An isoleucine on a loop near the end of the chain sat in the middle of the site used on this target, a VRR-NUC domain-containing protein from Psychrobacter. Around it lay a leucine, a tyrosine, exposed backbone and several aspartates. The binder was a helical miniprotein of 73 residues.

Target sequence: MPAKSEDDIQISIIKWAVLQKYKGRTLDYYIVHVPNGGYRKGREGAKLKRMGVQAGYPDLILDIPKGGYHGLRIELKKPKGSVTRDNQKQRIAALIDEGYYAEVCKGFQDTTQTIKRYMAGELLITDKQGEYCD

Starting binder: EAREARAAVKNPAAARRLLEKLERKARESGNTSSDVRRQLRLFRKLVRKLEKGKKISETYAFRVAMQLFALLQ

Predicted starting complex, target first:
């Protein structure tokens, strides 16, 4: 069986977020997908770049401040065989320096548990985050 | 608490003093949770880097210190 793609995992996360209540709305209202992974060629790719598409930026933005953080930024990865690229690490480090919680999450469970802990104000800084900032 | 954490991320002596304070608070409270132990290890590592003159992320270090204050309340 083929493993779920990152896109499929992200769709599942959004379906989950639609079910999570927050201040009279659902969490998906506050989650933004950053479409940095699409294949674009020629004039379309150049236009997207001029519009500010940022390679390596984390896939998911959660725009709710919690636990003293300005927001949550998630680089979504498949559970196995995935590699975090240097530009992704650099983006994560920069976001941490600006007061966001930024992290790599691997798979549906890791991501939804991270979001739940973030919303509860219980998410602790990790050694891995420190490695990005080295 | 926040003032102490801000000073600690810029000054090795202040960082060492804060680490010693947090280690005392953990001993006095009897808090042996894995979260406390892990966050103390992270902060100890940061203090050592600062003492060696290595560059650290001040925001990352500040967060570790503030989370230790909260865990040890």
């Amino acid at each position: 069986m083929p493993a779920k793609s990152e896109d499929d995992i992200q769709i599942s996360i959004i379906k989950w977020a639609v079910l999570q209540k927050y201040k009279g709305r659902t969490l998906d209202y506050y989650i933004v997908h950053v479409p940095n992974g699409g294949y674009r060629k020629g004039r379309e790719g150049a236009k997207l770049k001029r519009m500010g598409v940022q390679a390596g930026y984390p896939d998911l933005i959660l725009d709710i401040p919690k636990g003293g953080y300005h927001g949550l930024r998630i680089e979504l990865k498949k559970p196995k065989g995935s590699v975090t690229r240097d530009n992704q690490k650099q983006r994560i480090a920069a976001l941490i320096d600006e007061g966001y919680y930024a992290e790599v999450c691997k798979g549906f469970q890791d991501t939804t548990q991270t979001i739940k802990r973030y919303m509860a104000g219980e998410l602790l800084i990790t050694d891995k985050q420190g490695e990005y900032c080295d | 608490e926040a003032r102490e954490a801000r000073a600690a991320v810029k000054n090795p002596a202040a960082a060492r003093r804060l680490l010693e304070k947090l280690e005392r608070k953990a001993r006095e409270s009897g808090n042996t949770s894995s979260d406390v132990r892990r966050q103390l290890r992270l902060f100890r590592k940061l203090v050592r880097k600062l003492e060696k003159g290595k560059k650290i992320s001040e925001t990352y270090a500040f967060r570790v210190a503030m989370q230790l204050f909260a865990l040890l309340q």

All structures and outcomes here came from computer prediction, and none was confirmed by experiment.

In the starting model, the binder's fourth helix set Y60, V64 and Q67 against that isoleucine, I125, while R63 reached target G68 and Y69. From the third helix, D35 and Q39 touched target L124, L42 lay along I125 to D127, and K45 and K49 formed salt bridges with D127 and D134. Binder S57 and T59 hydrogen-bonded to target D97. Each variant was built on, and compared with, the best design so far, called the parent sequence.

With L42Y+R63H, computed binding went down sharply. Binder L42 had rested on target I125, T126 and D127, and R63 had hydrogen-bonded to the G68 backbone while leaning on Y69. Histidine has less reach than arginine, and tyrosine needs more room than leucine, but the variant had no reliable pose to show which mattered.

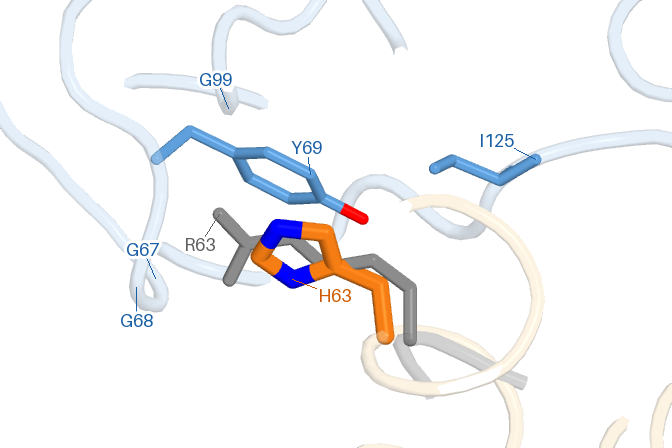
R63H near target G68, Y69 and I125, with the old side chain in gray, the new one in orange and the target's residues in blue. Here and below, any dashes link polar atoms that lie close in one sampled model; the text follows the consensus of the predictions, so the two can differ.

Q39A+T59S was disfavored by the calculation. Both changes trimmed binder side chains, Q39 where it met target L124 and T59 where it touched D97 and bonded to its backbone. Serine keeps a hydroxyl, whereas alanine gives up most of glutamine's surface, but the placement was too uncertain to assign the loss.

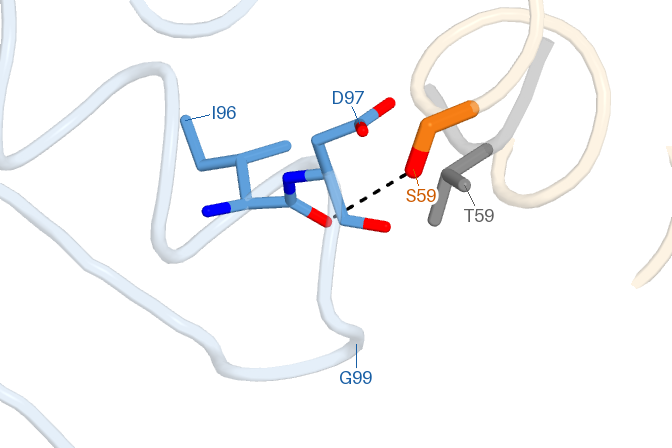
T59S beside target I96, D97 and G99.

Q39L improved predicted binding and became the parent sequence. The glutamine had lain against target L124, yet the leucine only grazed I125. Nearby, binder R38 gained a salt bridge with target D127, and L42 drew away from I125 and T126. The benefit may therefore have come from a small repositioning of the third helix more than from leucine's own packing.

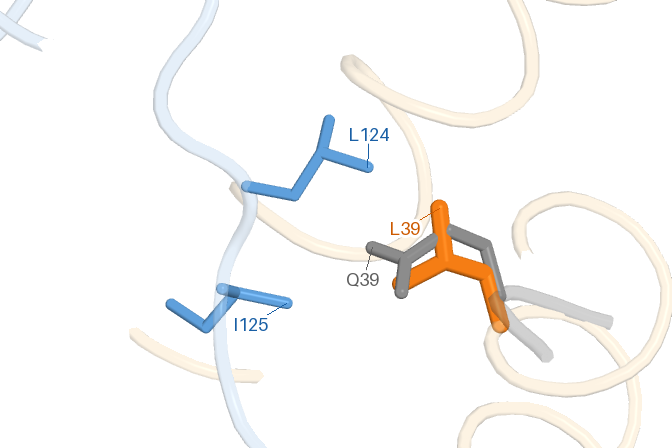
Q39L next to target L124 and I125.

R63K+Q67A was computed to be strongly unfavorable, with no dependable model of the complex. Binder Q67 had hydrogen-bonded to target Y69 and to the backbone of L123 and I125, which an alanine side chain cannot do. Lysine kept the charge of R63 but lacked the flat guanidinium group that suits lying on Y69. Either loss could have contributed.

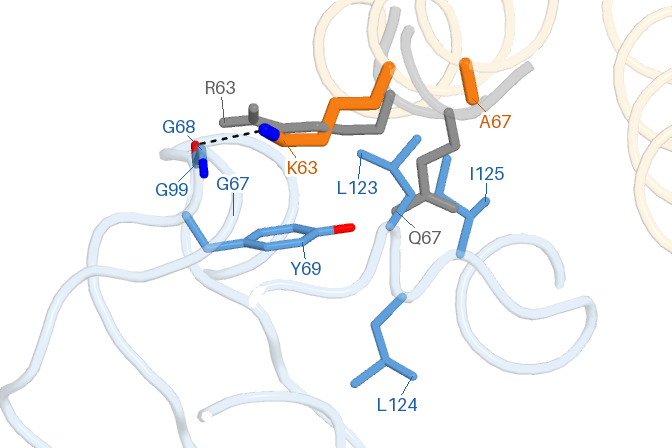
R63K+Q67A among target G68, Y69, L123, L124 and I125.

L42Y on its own reduced predicted binding. The leucine had touched target D127, and the tyrosine added contact with T126 and a hydrogen bond to the D127 backbone. However, binder R38 lost its salt bridge to D127, suggesting that the ring's new contacts came at the expense of a more useful one.

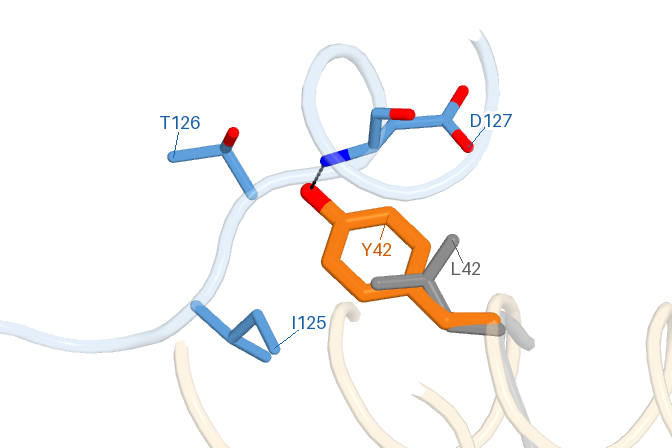
L42Y alongside target I125, T126 and D127.

The calculation heavily disfavored D35Y+L42K. Binder D35 had sat against target L124, and L42 against D127. A lysine beside an aspartate looks attractive, as does a ring beside a leucine, yet the pair produced no trustworthy pose, leaving the cause open.

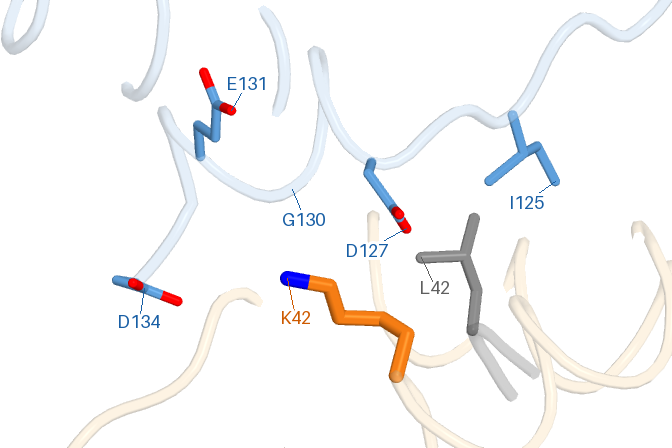
L42K near target I125, D127 and D134.

D35M+R38H was expected to reduce affinity. Methionine maintained the contact with target L124, and histidine kept R38's hydrogen bond to the I125 backbone, but the salt bridge to D127 disappeared, as might be expected of a shorter, mostly neutral side chain. Binder Q67 also lost its bond to Y69 and its contact with L124. Extra packing by binder L39 and L42 on I125 apparently did not compensate.

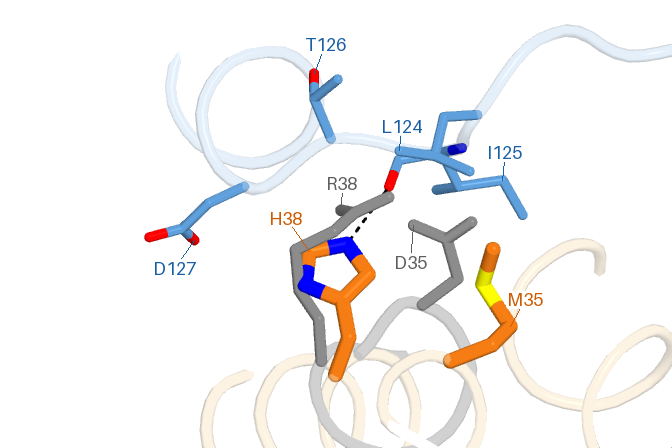
D35M+R38H facing target L124, I125, T126 and D127.

Computed binding fell steeply with D35F. Swapping the aspartate for a large hydrophobic ring might seem a natural match for target L124, but the binder could no longer be placed with confidence. The position may have had too little room for a ring, or may have needed the aspartate for reasons the contacts did not reveal.

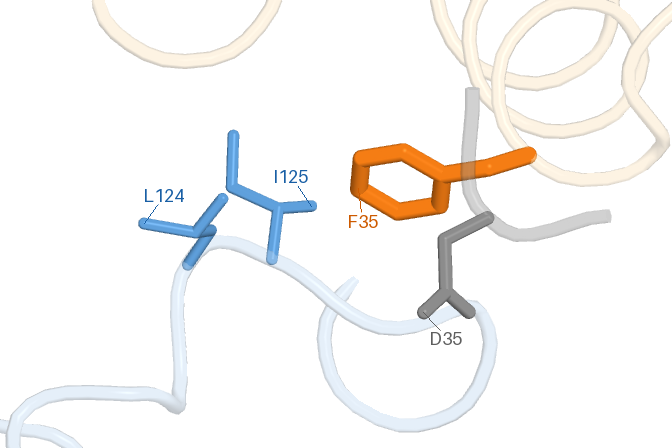
D35F beside target L124 and I125.

K49V+Q67K left predicted binding greatly reduced and the pose unresolved. Binder K49 only brushed target D134 in this parent sequence, whereas Q67 was closely engaged with Y69 and the L123 to I125 stretch. Lysine can donate hydrogen bonds but cannot accept them as an amide does, which made Q67K the likelier cause, though the pair could not establish it.

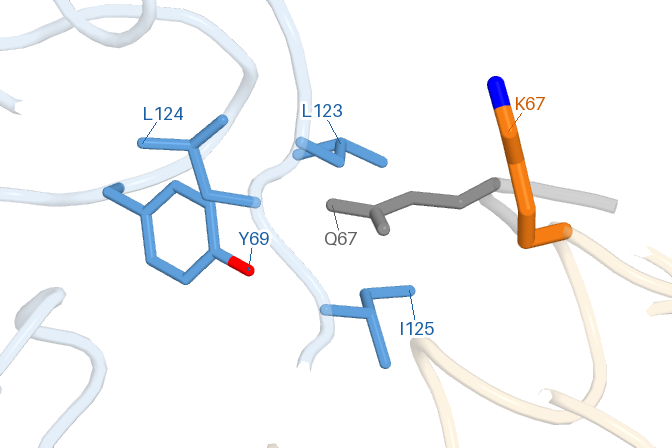
Q67K near target Y69, L123, L124 and I125.

For S57D+R63Y, the calculation was again very unfavorable. Binder S57 had hydrogen-bonded to target D97, so an aspartate there would bring like charges together. Tyrosine, meanwhile, replaced the arginine that had bonded to the G68 backbone and touched Y69 and I125. No credible complex emerged to separate the two effects.

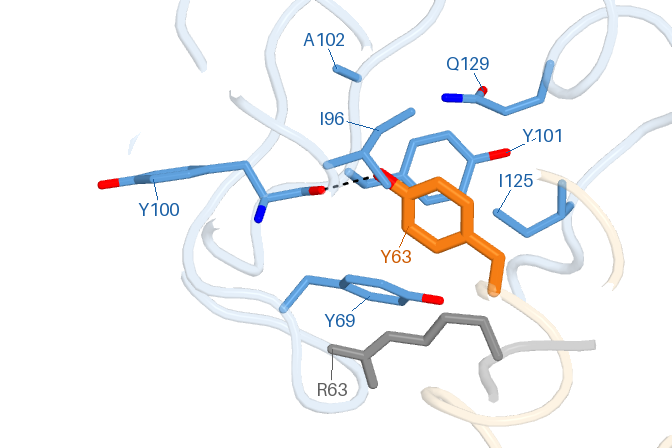
R63Y with target Y69, I96, Y100 and I125.

T59S+R63F was favored by the calculation, and both changes joined Q39L in the parent sequence. Serine stayed against target D97 but moved its hydrogen bond from that residue's backbone to the backbone of I96. Phenylalanine gave up arginine's bond to G68 and instead lay on G68 and Y69. A glycine's bare backbone beside a tyrosine offers a plausible seat for a flat ring, although neither change was tested alone.

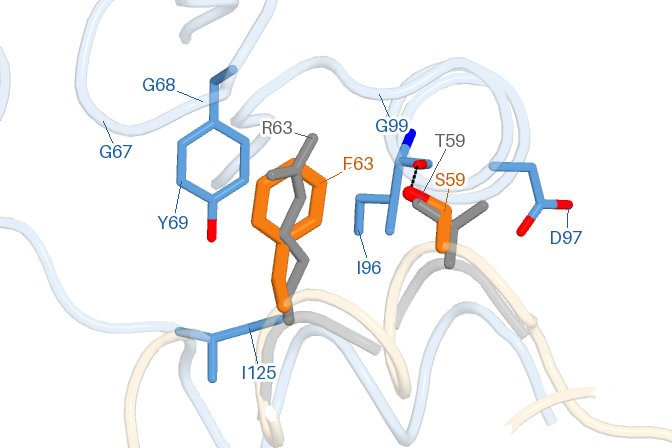
T59S+R63F against target G68, Y69, I96 and D97.

Predicted binding dropped with S57N. The asparagine still touched target D97 and C133, but it did not reproduce serine's hydrogen bond to D97. Binder S59 also switched its backbone partner from I96 back to D97. This corner seemed to prefer a short hydroxyl to a longer amide.

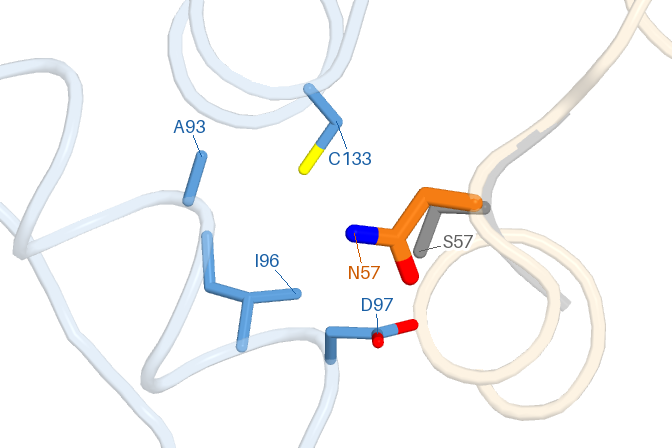
S57N near target I96, D97 and C133.

Q67F was expected to reduce affinity substantially. The ring packed against target Y69, L123 and I125, and binder L71 picked up a contact with L123. Gone, however, were glutamine's hydrogen bonds to Y69 and the I125 backbone, along with the contacts that binder residues 35 and 67 had made with L124. Hydrophobic packing appeared a poor substitute for satisfying those polar groups.

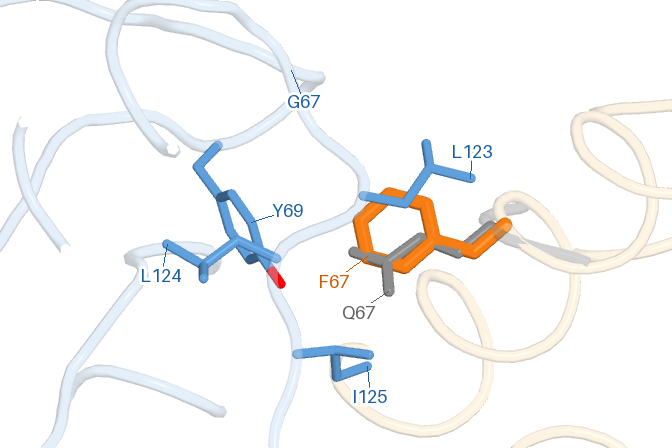
Q67F among target Y69, L123, L124 and I125.

With L42S+S59A, predicted binding was essentially unchanged, and the parent sequence was kept. Serine replaced leucine's packing on target D127 with a hydrogen bond, while alanine stayed on D97 and lost the bond to the I96 backbone. Binder F63 gained contact with G99 and I125 as V64 left I125. Gains and losses may have cancelled, but neither L42 nor the hydroxyl at 59 looked indispensable.

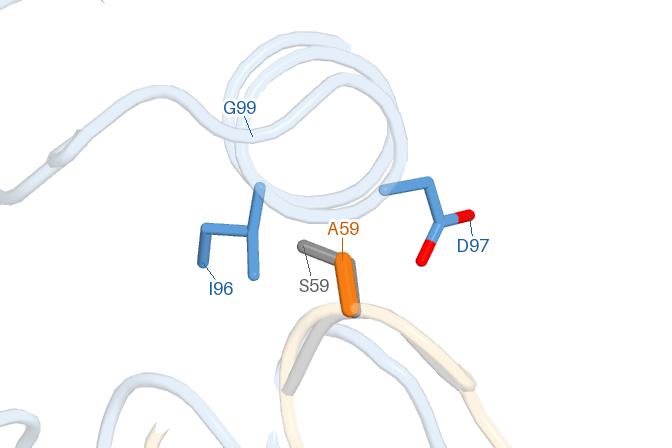
S59A beside target I96, D97 and G99.

L42P+K49M sent computed binding far down and yielded no convincing pose. Proline lacks the backbone NH that a helix relies on, so it probably disturbed the third helix where L42 had met target D127. Methionine also removed the charge behind K49's salt bridge to D134, which was present in this parent sequence.

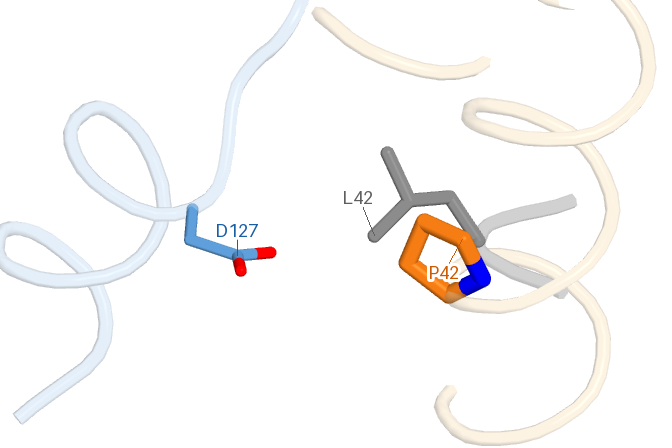
L42P next to target D127.

The calculation strongly disfavored R41Y+F63N. Binder R41 had made only glancing contact with target D127, and tyrosine found no lasting partner. Asparagine at 63 touched Y69 and I125 but no longer covered G68. Losing the broad phenylalanine face was the more plausible explanation, though the two changes were not separated.

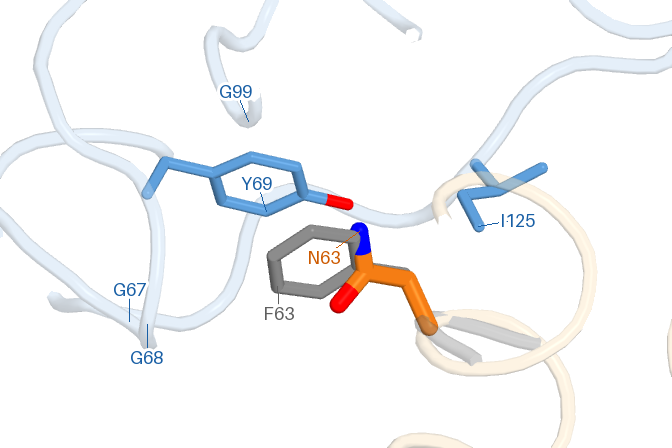
F63N near target G68, Y69 and I125.

Q67R greatly reduced predicted binding, and the binder had no well-defined placement. Arginine is rich in hydrogen-bond donors, but it is longer than glutamine and charged. It probably could not fit the spacing between target Y69 and the I125 backbone.

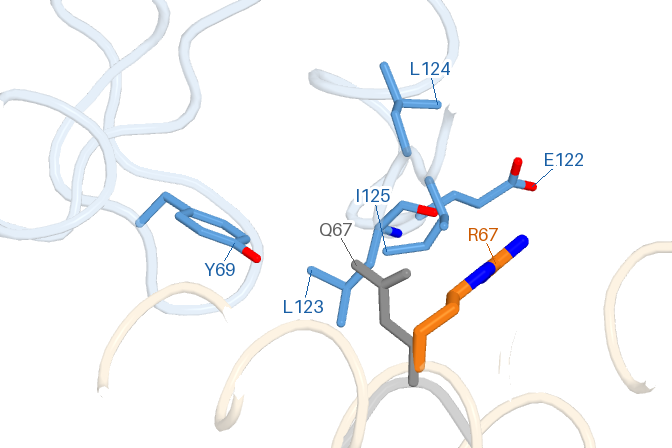
Q67R with target Y69, L123, L124 and I125.

Q67E, too, was computed to be highly unfavorable, with no reliable pose. Glutamate has nearly the shape of glutamine, but it trades the amide's donor group for a negative charge. That suggested the bonds to target Y69 and I125 depended on a neutral amide, and that size alone was not enough.

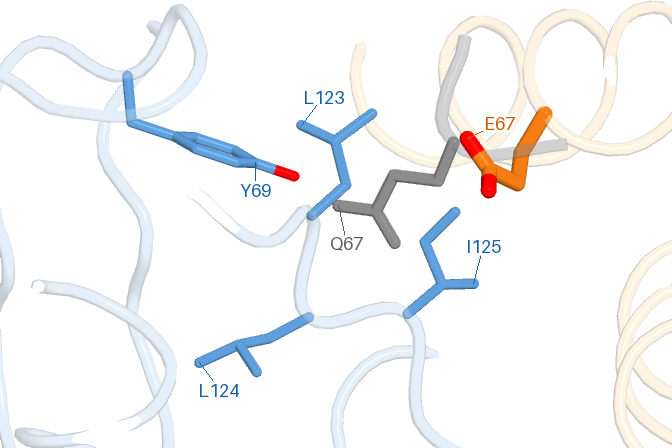
Q67E with target Y69, L123, L124 and I125.

Computed binding went down a long way with L42V, and the pose became uncertain. The leucine's only contact had been with target D127, which hardly explained so large an effect. Valine branches close to the backbone and suits helices less well, a possible reason it fared poorly where serine had been tolerated alongside S59A.

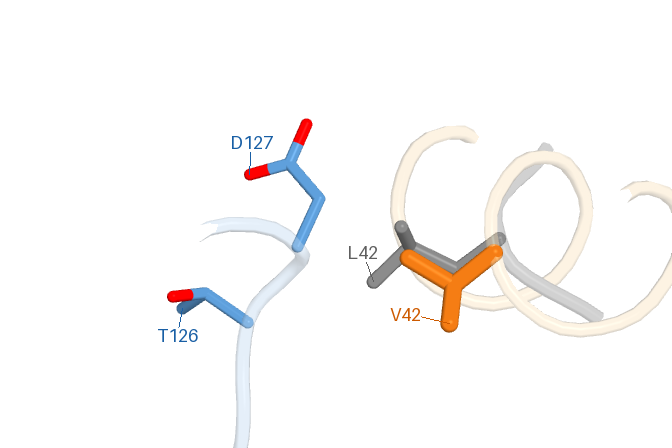
L42V near target T126 and D127.

The best design overall carried Q39L+T59S+R63F. Its predicted binding was far better than that of the starting binder, and its interface was modelled with confidence.

Final binder: EAREARAAVKNPAAARRLLEKLERKARESGNTSSDVRRLLRLFRKLVRKLEKGKKISESYAFFVAMQLFALLQ

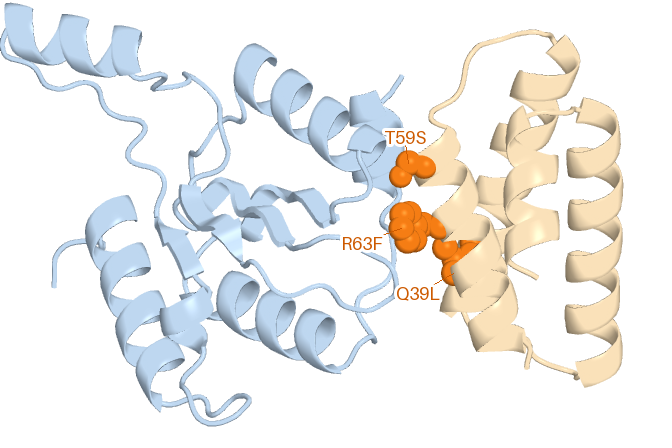
The whole final complex, with the target in pale blue, the binder in pale orange and the side chains that differ from the start as orange spheres.

Taken together, the predictions favored a binder that surrounded target I125 with hydrophobic surface while satisfying the polar groups beside it. Binder Y60 and V64 supplied packing, with Y60 also bonding to the T126 backbone, though neither was varied. Position 67 called for glutamine, bonded to target Y69 and the I125 backbone: aromatic, positive and negative replacements each cost a great deal. Phenylalanine at 63, lying on G68 and Y69, was favored in combination with serine at 59.

At the acidic edges, the models favored a small hydroxyl at binder position 57 for target D97, and an arginine at 38 bridging to D127. Binder K49 paired with D134, although its own contribution was never isolated. Leucine was preferred to glutamine at 39, apparently for indirect reasons, while 59 accepted a small side chain and 42 did well with leucine. The predictions argued against a bulky ring at 35, against tyrosine, valine and probably proline at 42, and against added packing that came at the price of the hydrogen bonds of Q67 or the salt bridge of R38.